# Mutating an antibody Fv against an Sm domain-containing protein

Target, an Sm domain-containing protein from Methanobacteriales: MKGSDKEFRVNKQFLKFKNKNVLLTLKNNEETRGKLISIDNYLNTVLQTEEGLQFIKGTKIAFIAME

Starting Fv, with heavy (H:) and light (L:) chains each numbered sequentially: VH: QITLKESGPTLVKPTQTLTLTCTFSGFSLSGLWDAISWIRQPPGKALEWLASINYIDFKNYNPSLKSRLTVTKDTSKNQVVLTMTNMDPVDTATYYCARSYSDVFAYWGQGTLVTVSS VL: DIQMTQSPSSLSTSVGDRVTITCRASQDIDKDLAWYQQKPGKAPKLLIYDATSLQSGVASRFSGSGSGTDFTFTISSLQPEDVATYFCQQTFTPPVTFGQGTKLEIK

All structures and outcomes described here were predicted by a model, and none was measured in an experiment.

## Trial 1

L:Lys31 to Thr and L:Thr93 to Arg together underperformed the starting design in silico by a wide margin. L:Lys31 had rested against target Thr59, and L:Thr93 had hydrogen-bonded to target Lys60. The variant could not be placed reliably on the target, so its contacts were unknown. An arginine beside Lys60 may have replaced a hydrogen bond with charge repulsion, though neither mutation was tested alone. The starting design remained the incumbent.

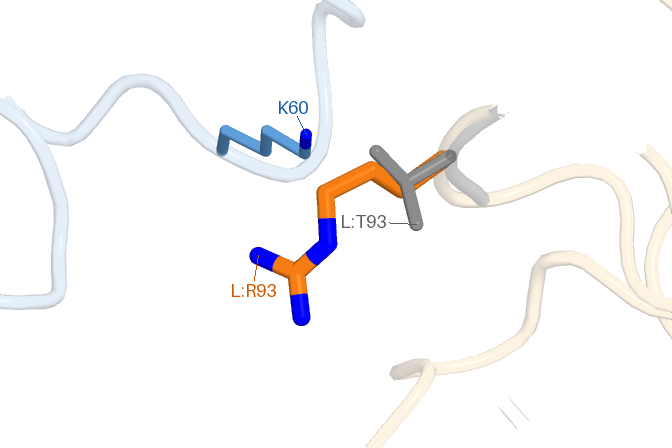
L:Thr93 to Arg near target Lys60, overlaid on the earlier design's pose, with the old side chain gray, the new one orange and the target residue blue. These views use one predicted model apiece and draw its polar contacts as dashes; the text counts only contacts that most of the models share.

## Trial 2

L:Lys31 to Arg outperformed the incumbent in silico and was carried forward. The lysine had lain against target Thr59, whereas the arginine only grazed it, and elsewhere L:Asp50 came into contact with target Lys2. The mutation preserved the positive charge and may have shifted the neighboring loops favorably, but the contacts at position 31 did not explain the gain.

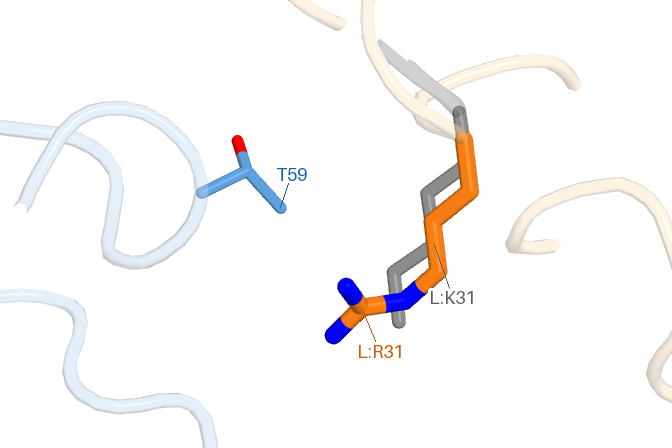
L:Lys31 to Arg beside target Thr59.

## Trial 3

With H:Ser30 to Val and H:Tyr107 to Lys, the design underperformed, and the incumbent stood. Position 30 had no lasting contact with the target as either residue. H:Tyr107 had brushed target Ser4, and the lysine lost even that. So small a change hardly accounted for the result. Possibly the tyrosine supported CDR-H3, or the added positive charge was unwelcome near the target's lysine-rich N-terminal segment.

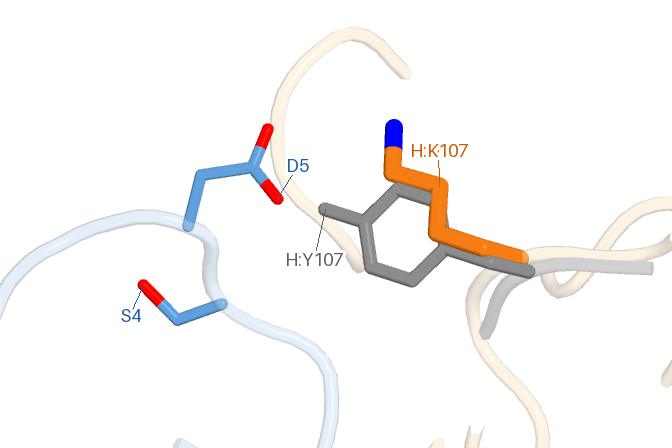
H:Tyr107 to Lys with target Ser4 and Asp5.

## Trial 4

The combination of H:Ser102 to Gly, L:Gln55 to His and L:Thr91 to Ser underperformed heavily and was discarded. H:Ser102 had touched target Lys2 and hydrogen-bonded to target Asn44 and Lys57, with a backbone hydrogen bond to Lys57 as well. L:Thr91 had also made a backbone hydrogen bond with that lysine, while L:Gln55 had sat against target Gly3.

No dependable arrangement of the complex emerged for the variant. Glycine removes the serine hydroxyl and loosens the backbone, which could have disrupted the polar network around Lys57, but the other mutations may have contributed.

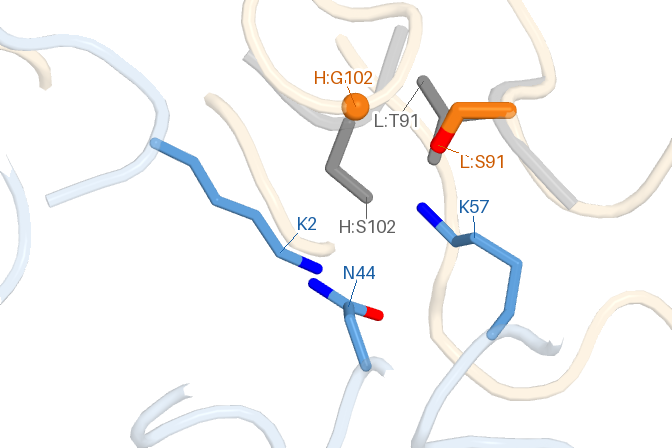
H:Ser102 to Gly and L:Thr91 to Ser, overlaid on the earlier design's pose, with target Lys2, Asn44 and Lys57.

## Trial 5

L:Phe92 to Trp with L:Pro94 to Leu outperformed the incumbent in silico and replaced it. The phenylalanine had leaned on target Lys60 alone. The tryptophan covered both Thr59 and Lys60, in a helical stretch of the target, and made a backbone hydrogen bond with Lys60. Position 94 made no persistent contact before or after. Elsewhere, H:Asp103 gained a salt bridge to target Lys57, while L:Gln55 left target Gly3 and L:Thr93 lost its hydrogen bond to Lys60.

The larger indole plausibly offered more surface to the threonine methyl group and the lysine's aliphatic stem. Removing the proline could also have relaxed CDR-L3, so the gain belonged to the pair.

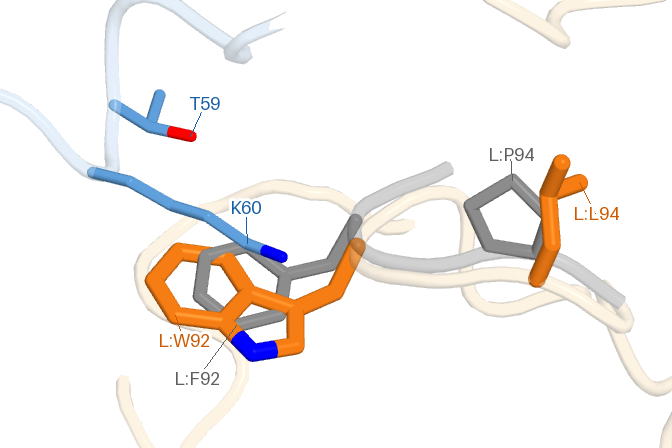
L:Phe92 to Trp and L:Pro94 to Leu with target Thr59 and Lys60.

## Trial 6

A variant carrying H:Tyr55 to Lys, H:Ala106 to Gly and L:Thr91 to Asp outperformed the incumbent, and all three mutations were kept. Neither heavy-chain position engaged the target steadily in either design. L:Asp91 retained the backbone hydrogen bond with target Lys57 and added a salt bridge to it, while the bridge from H:Asp103 to that lysine disappeared. H:Tyr101 reached target Lys6, and L:Thr93 regained its hydrogen bond to target Lys60. Target Lys2 lost its contact with H:Val104 and its salt bridge with L:Asp50.

A carboxylate well placed against Lys57 was the most direct explanation, although indirect effects of the heavy-chain mutations could not be excluded.

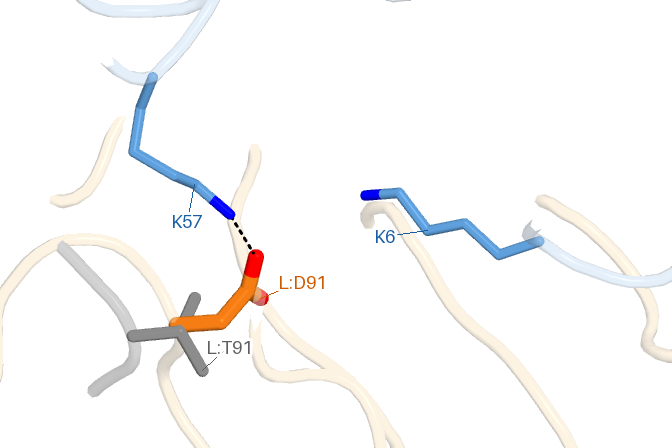
L:Thr91 to Asp with target Lys6 and Lys57.

## Trial 7

H:Trp33 to Ile, H:Tyr101 to Lys and L:Gln55 to Ser produced a design that greatly underperformed in silico, leaving the incumbent in place. H:Trp33 had spread across target strand residues Asn44, Thr45, Val46, Phe55 and Ile56, and the adjoining Lys57. H:Tyr101 had nestled among target Lys6, Glu7, Phe8, Asp40 and Tyr42, hydrogen-bonding to Asp40. L:Gln55 had touched and hydrogen-bonded to target Asp5.

The variant's position on the target was uncertain. Losing both broad aromatic side chains probably removed much of the packing that located the Fv.

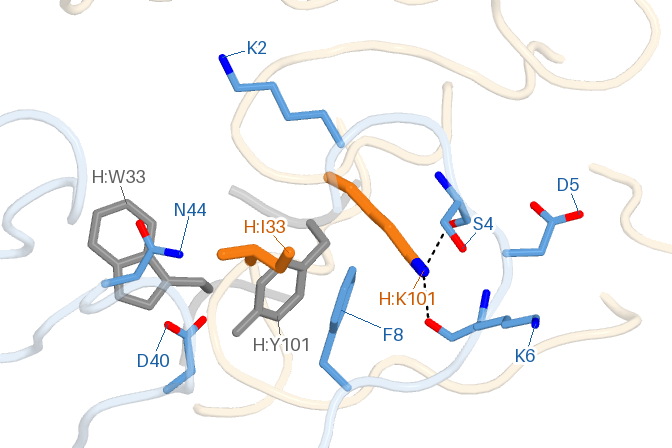
H:Tyr101 to Lys and H:Trp33 to Ile, with target residues including Lys6, Phe8, Asp40 and Asn44.

## Trial 8

On its own, H:Leu32 to Ile underperformed the incumbent by a large margin and was dropped. Both side chains lay against target Val46 and Phe55. H:Ser102 gained hydrogen bonds to target Asn44 and Lys57, and H:Tyr107 met target Ser4, while H:Tyr101 lost contact with target Lys6.

These changes did not explain so large a fall. Isoleucine branches closer to the backbone than leucine, so it may have fitted the strand surface less well or strained CDR-H1 beside H:Trp33. Matching size and hydrophobicity was evidently not enough here.

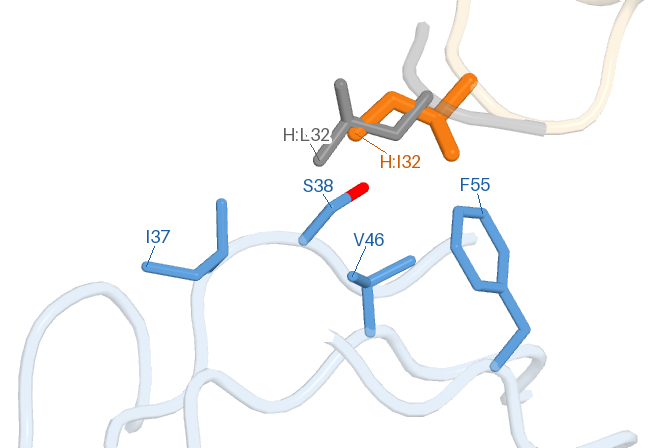
H:Leu32 to Ile with target Ile37, Ser38, Val46 and Phe55.

## Trial 9

Pairing H:Leu32 to Ile with H:Trp33 to Phe also underperformed severely, and neither mutation was kept. The original residues had shared the hydrophobic patch at target Val46 and Phe55, but the variant gave no trustworthy binding geometry. Phenylalanine is aromatic yet smaller than tryptophan and may have covered too little of the strands. Because the isoleucine had already been very costly alone, the effect of the phenylalanine could not be separated out.

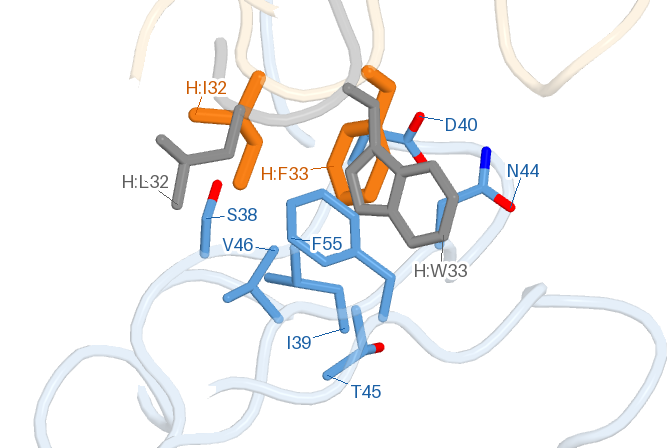
H:Trp33 to Phe and H:Leu32 to Ile, with target residues including Asn44, Thr45, Val46 and Phe55.

## Trial 10

L:Asp32 to Thr and L:Gln55 to Glu underperformed in silico, so the incumbent was retained. L:Thr32 still touched target Thr59 but lacked the aspartate's hydrogen bond. L:Glu55 lost the glutamine's packing and hydrogen bond with target Asp5. Target Lys57 gained a hydrogen bond from H:Ser102 and a salt bridge from H:Asp103, but H:Tyr101, L:Asp30 and L:Thr93 lost interactions with target Lys6, Thr59 and Lys60, respectively.

Both mutations offered plausible causes. Glutamate lacks the amide that lets glutamine donate a hydrogen bond, and its charge would tend to repel Asp5. Threonine may have been too short to bond with Thr59.

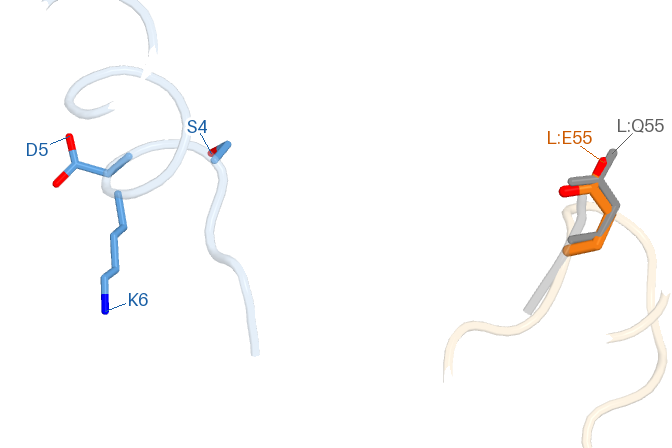
L:Gln55 to Glu with target Ser4, Asp5 and Lys6.

## Trial 11

L:Asp91 to Thr and L:Trp92 to Phe, which restored the starting residues at both positions, underperformed the incumbent and were not adopted. The backbone hydrogen bonds with target Lys57 and Lys60 survived, as did the packing against Lys60. The salt bridge from position 91 to Lys57 and the contact from position 92 to target Thr59 were lost, and H:Tyr101 parted from target Lys6. This supported the inference that the acid, the larger ring or both had contributed to the earlier gains.

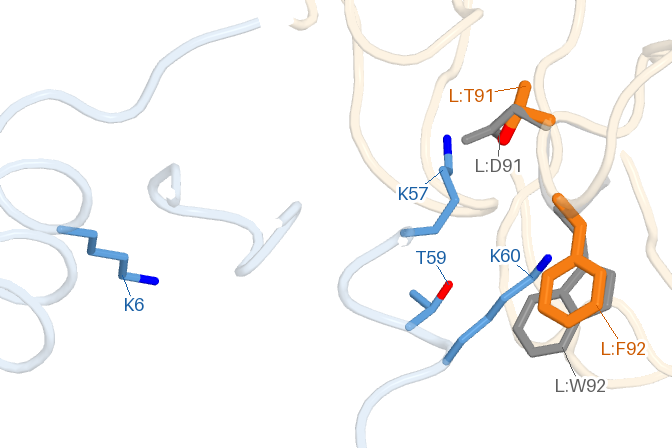
L:Trp92 to Phe and L:Asp91 to Thr with target Lys6, Lys57, Thr59 and Lys60.

## Trial 12

L:Leu54 to Arg performed about level with the incumbent in silico and was not carried forward. Leucine and arginine each made only glancing contact with target Ser4. The position appeared to lie at the rim of the interface, where even a switch from hydrophobic to charged mattered little.

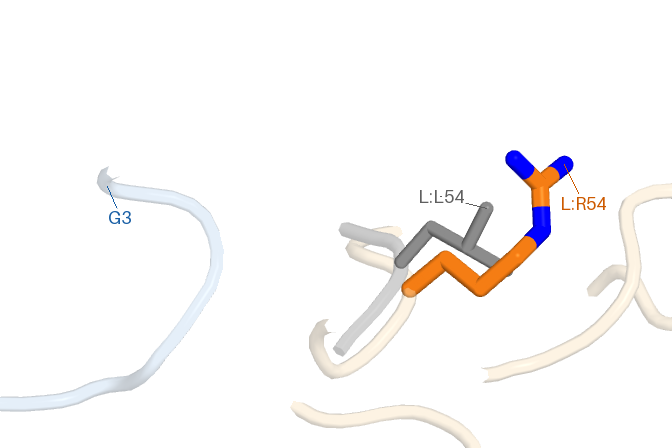
L:Leu54 to Arg near target Gly3.

## Trial 13

After H:Gly31 to Ile and H:Trp33 to Leu, the design underperformed sharply, and the incumbent held. H:Gly31 had just skimmed target Phe8, while H:Trp33 had spanned the strands bearing target Val46 and Phe55. The prediction did not settle on a placement for the variant. Leucine probably could not reproduce the flat indole surface, and a bulky residue in place of glycine may also have distorted the loop.

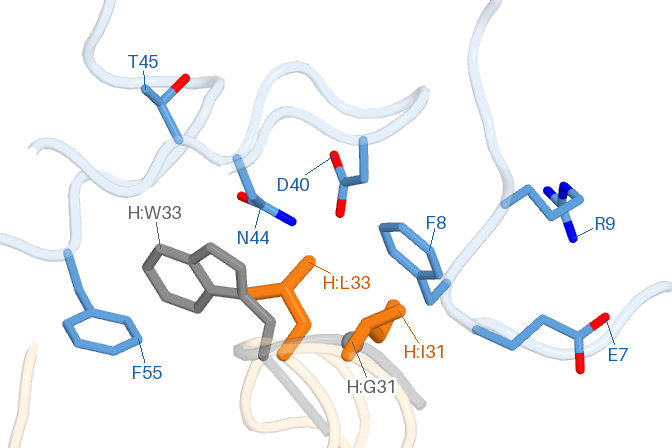
H:Trp33 to Leu and H:Gly31 to Ile, overlaid on the earlier design's pose, with target residues including Phe8, Asn44, Thr45 and Phe55.

## Trial 14

H:Tyr101 to Phe together with L:Gln55 to His markedly underperformed, falling far behind the incumbent, and both were set aside. The tyrosine had hydrogen-bonded to target Asp40 and the glutamine to target Asp5. The new complex was too uncertain for its contacts to be read. Phenylalanine keeps the ring but lacks the hydroxyl, which suggested that the bond to Asp40 mattered. However, the histidine had also been present in trial 4 and could have been responsible.

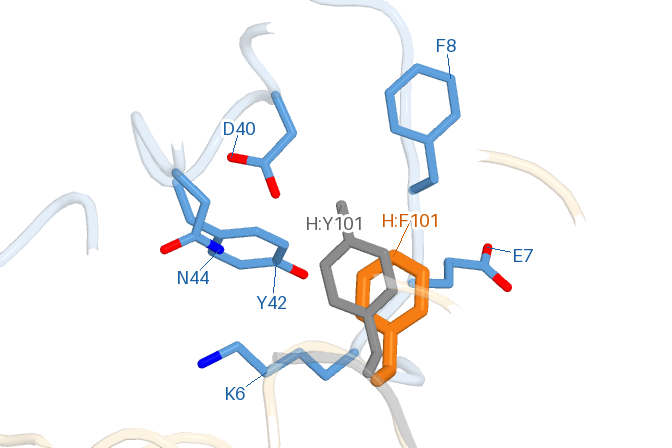
H:Tyr101 to Phe, overlaid on the earlier design's pose, with target Lys6, Glu7, Phe8, Asp40, Tyr42 and Asn44.

## Trial 15

The variant with H:Val104 to Pro and L:Asp50 to Asn underperformed by a wide margin in silico and was rejected. Both original residues had engaged target Lys6, the valine through packing and the aspartate through a salt bridge. No reliable docked structure was obtained. Asparagine cannot supply the negative charge, and proline could have reshaped CDR-H3, so either might have undone the hold on Lys6.

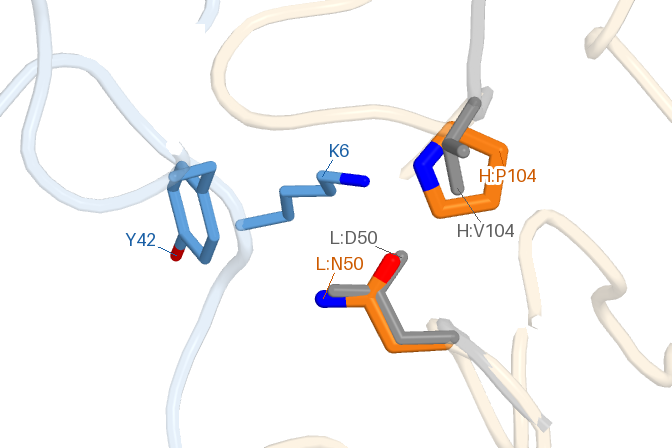
L:Asp50 to Asn and H:Val104 to Pro, overlaid on the earlier design's pose, with target Lys6 and Tyr42.

## Trial 16

H:Ser30 to Leu, H:Leu32 to Lys and H:Trp33 to Tyr together greatly underperformed, and the incumbent was unchanged. H:Ser30 had lightly touched target Phe8, while H:Leu32 and H:Trp33 had covered the patch around target Val46 and Phe55. The variant's orientation on the target was unresolved. A charged side chain facing that hydrophobic patch, next to a smaller ring, was a likely cause, though no single mutation could be blamed.

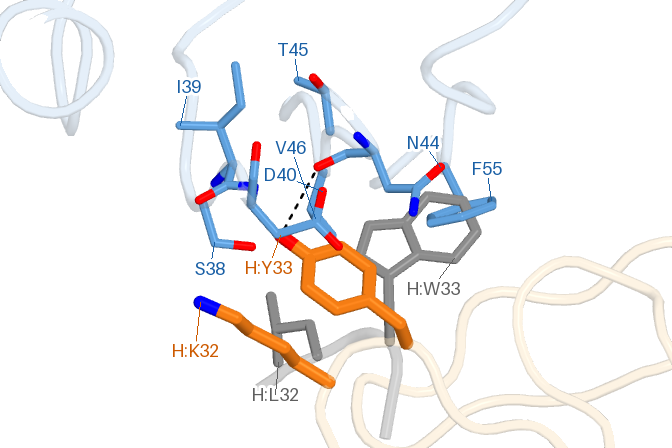
H:Trp33 to Tyr and H:Leu32 to Lys, with target residues including Asn44, Thr45, Val46 and Phe55.

## Final design

The best design came from trial 6 and far outperformed the start in silico. It carried L:Lys31 to Arg, L:Thr91 to Asp, L:Phe92 to Trp, L:Pro94 to Leu, H:Tyr55 to Lys and H:Ala106 to Gly, and its interface was predicted with confidence.

Final Fv: VH: QITLKESGPTLVKPTQTLTLTCTFSGFSLSGLWDAISWIRQPPGKALEWLASINKIDFKNYNPSLKSRLTVTKDTSKNQVVLTMTNMDPVDTATYYCARSYSDVFGYWGQGTLVTVSS VL: DIQMTQSPSSLSTSVGDRVTITCRASQDIDRDLAWYQQKPGKAPKLLIYDATSLQSGVASRFSGSGSGTDFTFTISSLQPEDVATYFCQQDWTLPVTFGQGTKLEIK

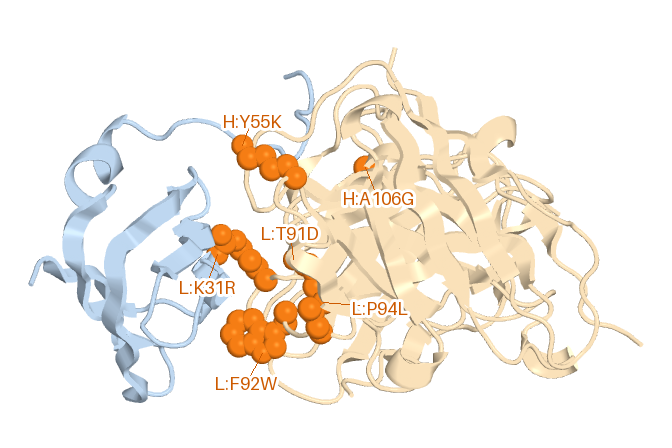
The whole final complex, with the target pale blue, the binder pale orange and the side chains that differ from the start as orange spheres.

## What the target wanted from a binder

On the heavy chain, the predictions favored close hydrophobic and aromatic fit: H:Leu32, H:Trp33 and the untested H:Phe58 on the strand surface around target Val46 and Phe55, and H:Tyr101 with its ring among target Lys6, Phe8 and Tyr42 and a hydrogen bond to target Asp40. The small, polar H:Ser102 linked target Lys6 and Lys57.

On the light chain, they favored acids facing target lysines, with L:Asp91 at Lys57, L:Asp50 at Lys6 and the untested L:Asp30 at Lys27. They also favored a large aromatic, L:Trp92, over target Thr59 and Lys60, and hydrogen bonds from L:Asp32, L:Thr93 and L:Gln55 to target Thr59, Lys60 and Asp5, respectively.

The predictions disfavored even the conservative H:Leu32 to Ile, along with every variant that replaced H:Trp33 or H:Tyr101. They also went against variants that placed like charges together, neutralized L:Asp50, or put glycine at H:Ser102 or proline at H:Val104. Most of these mutations came in combination, so the preferences at individual positions remained inferences.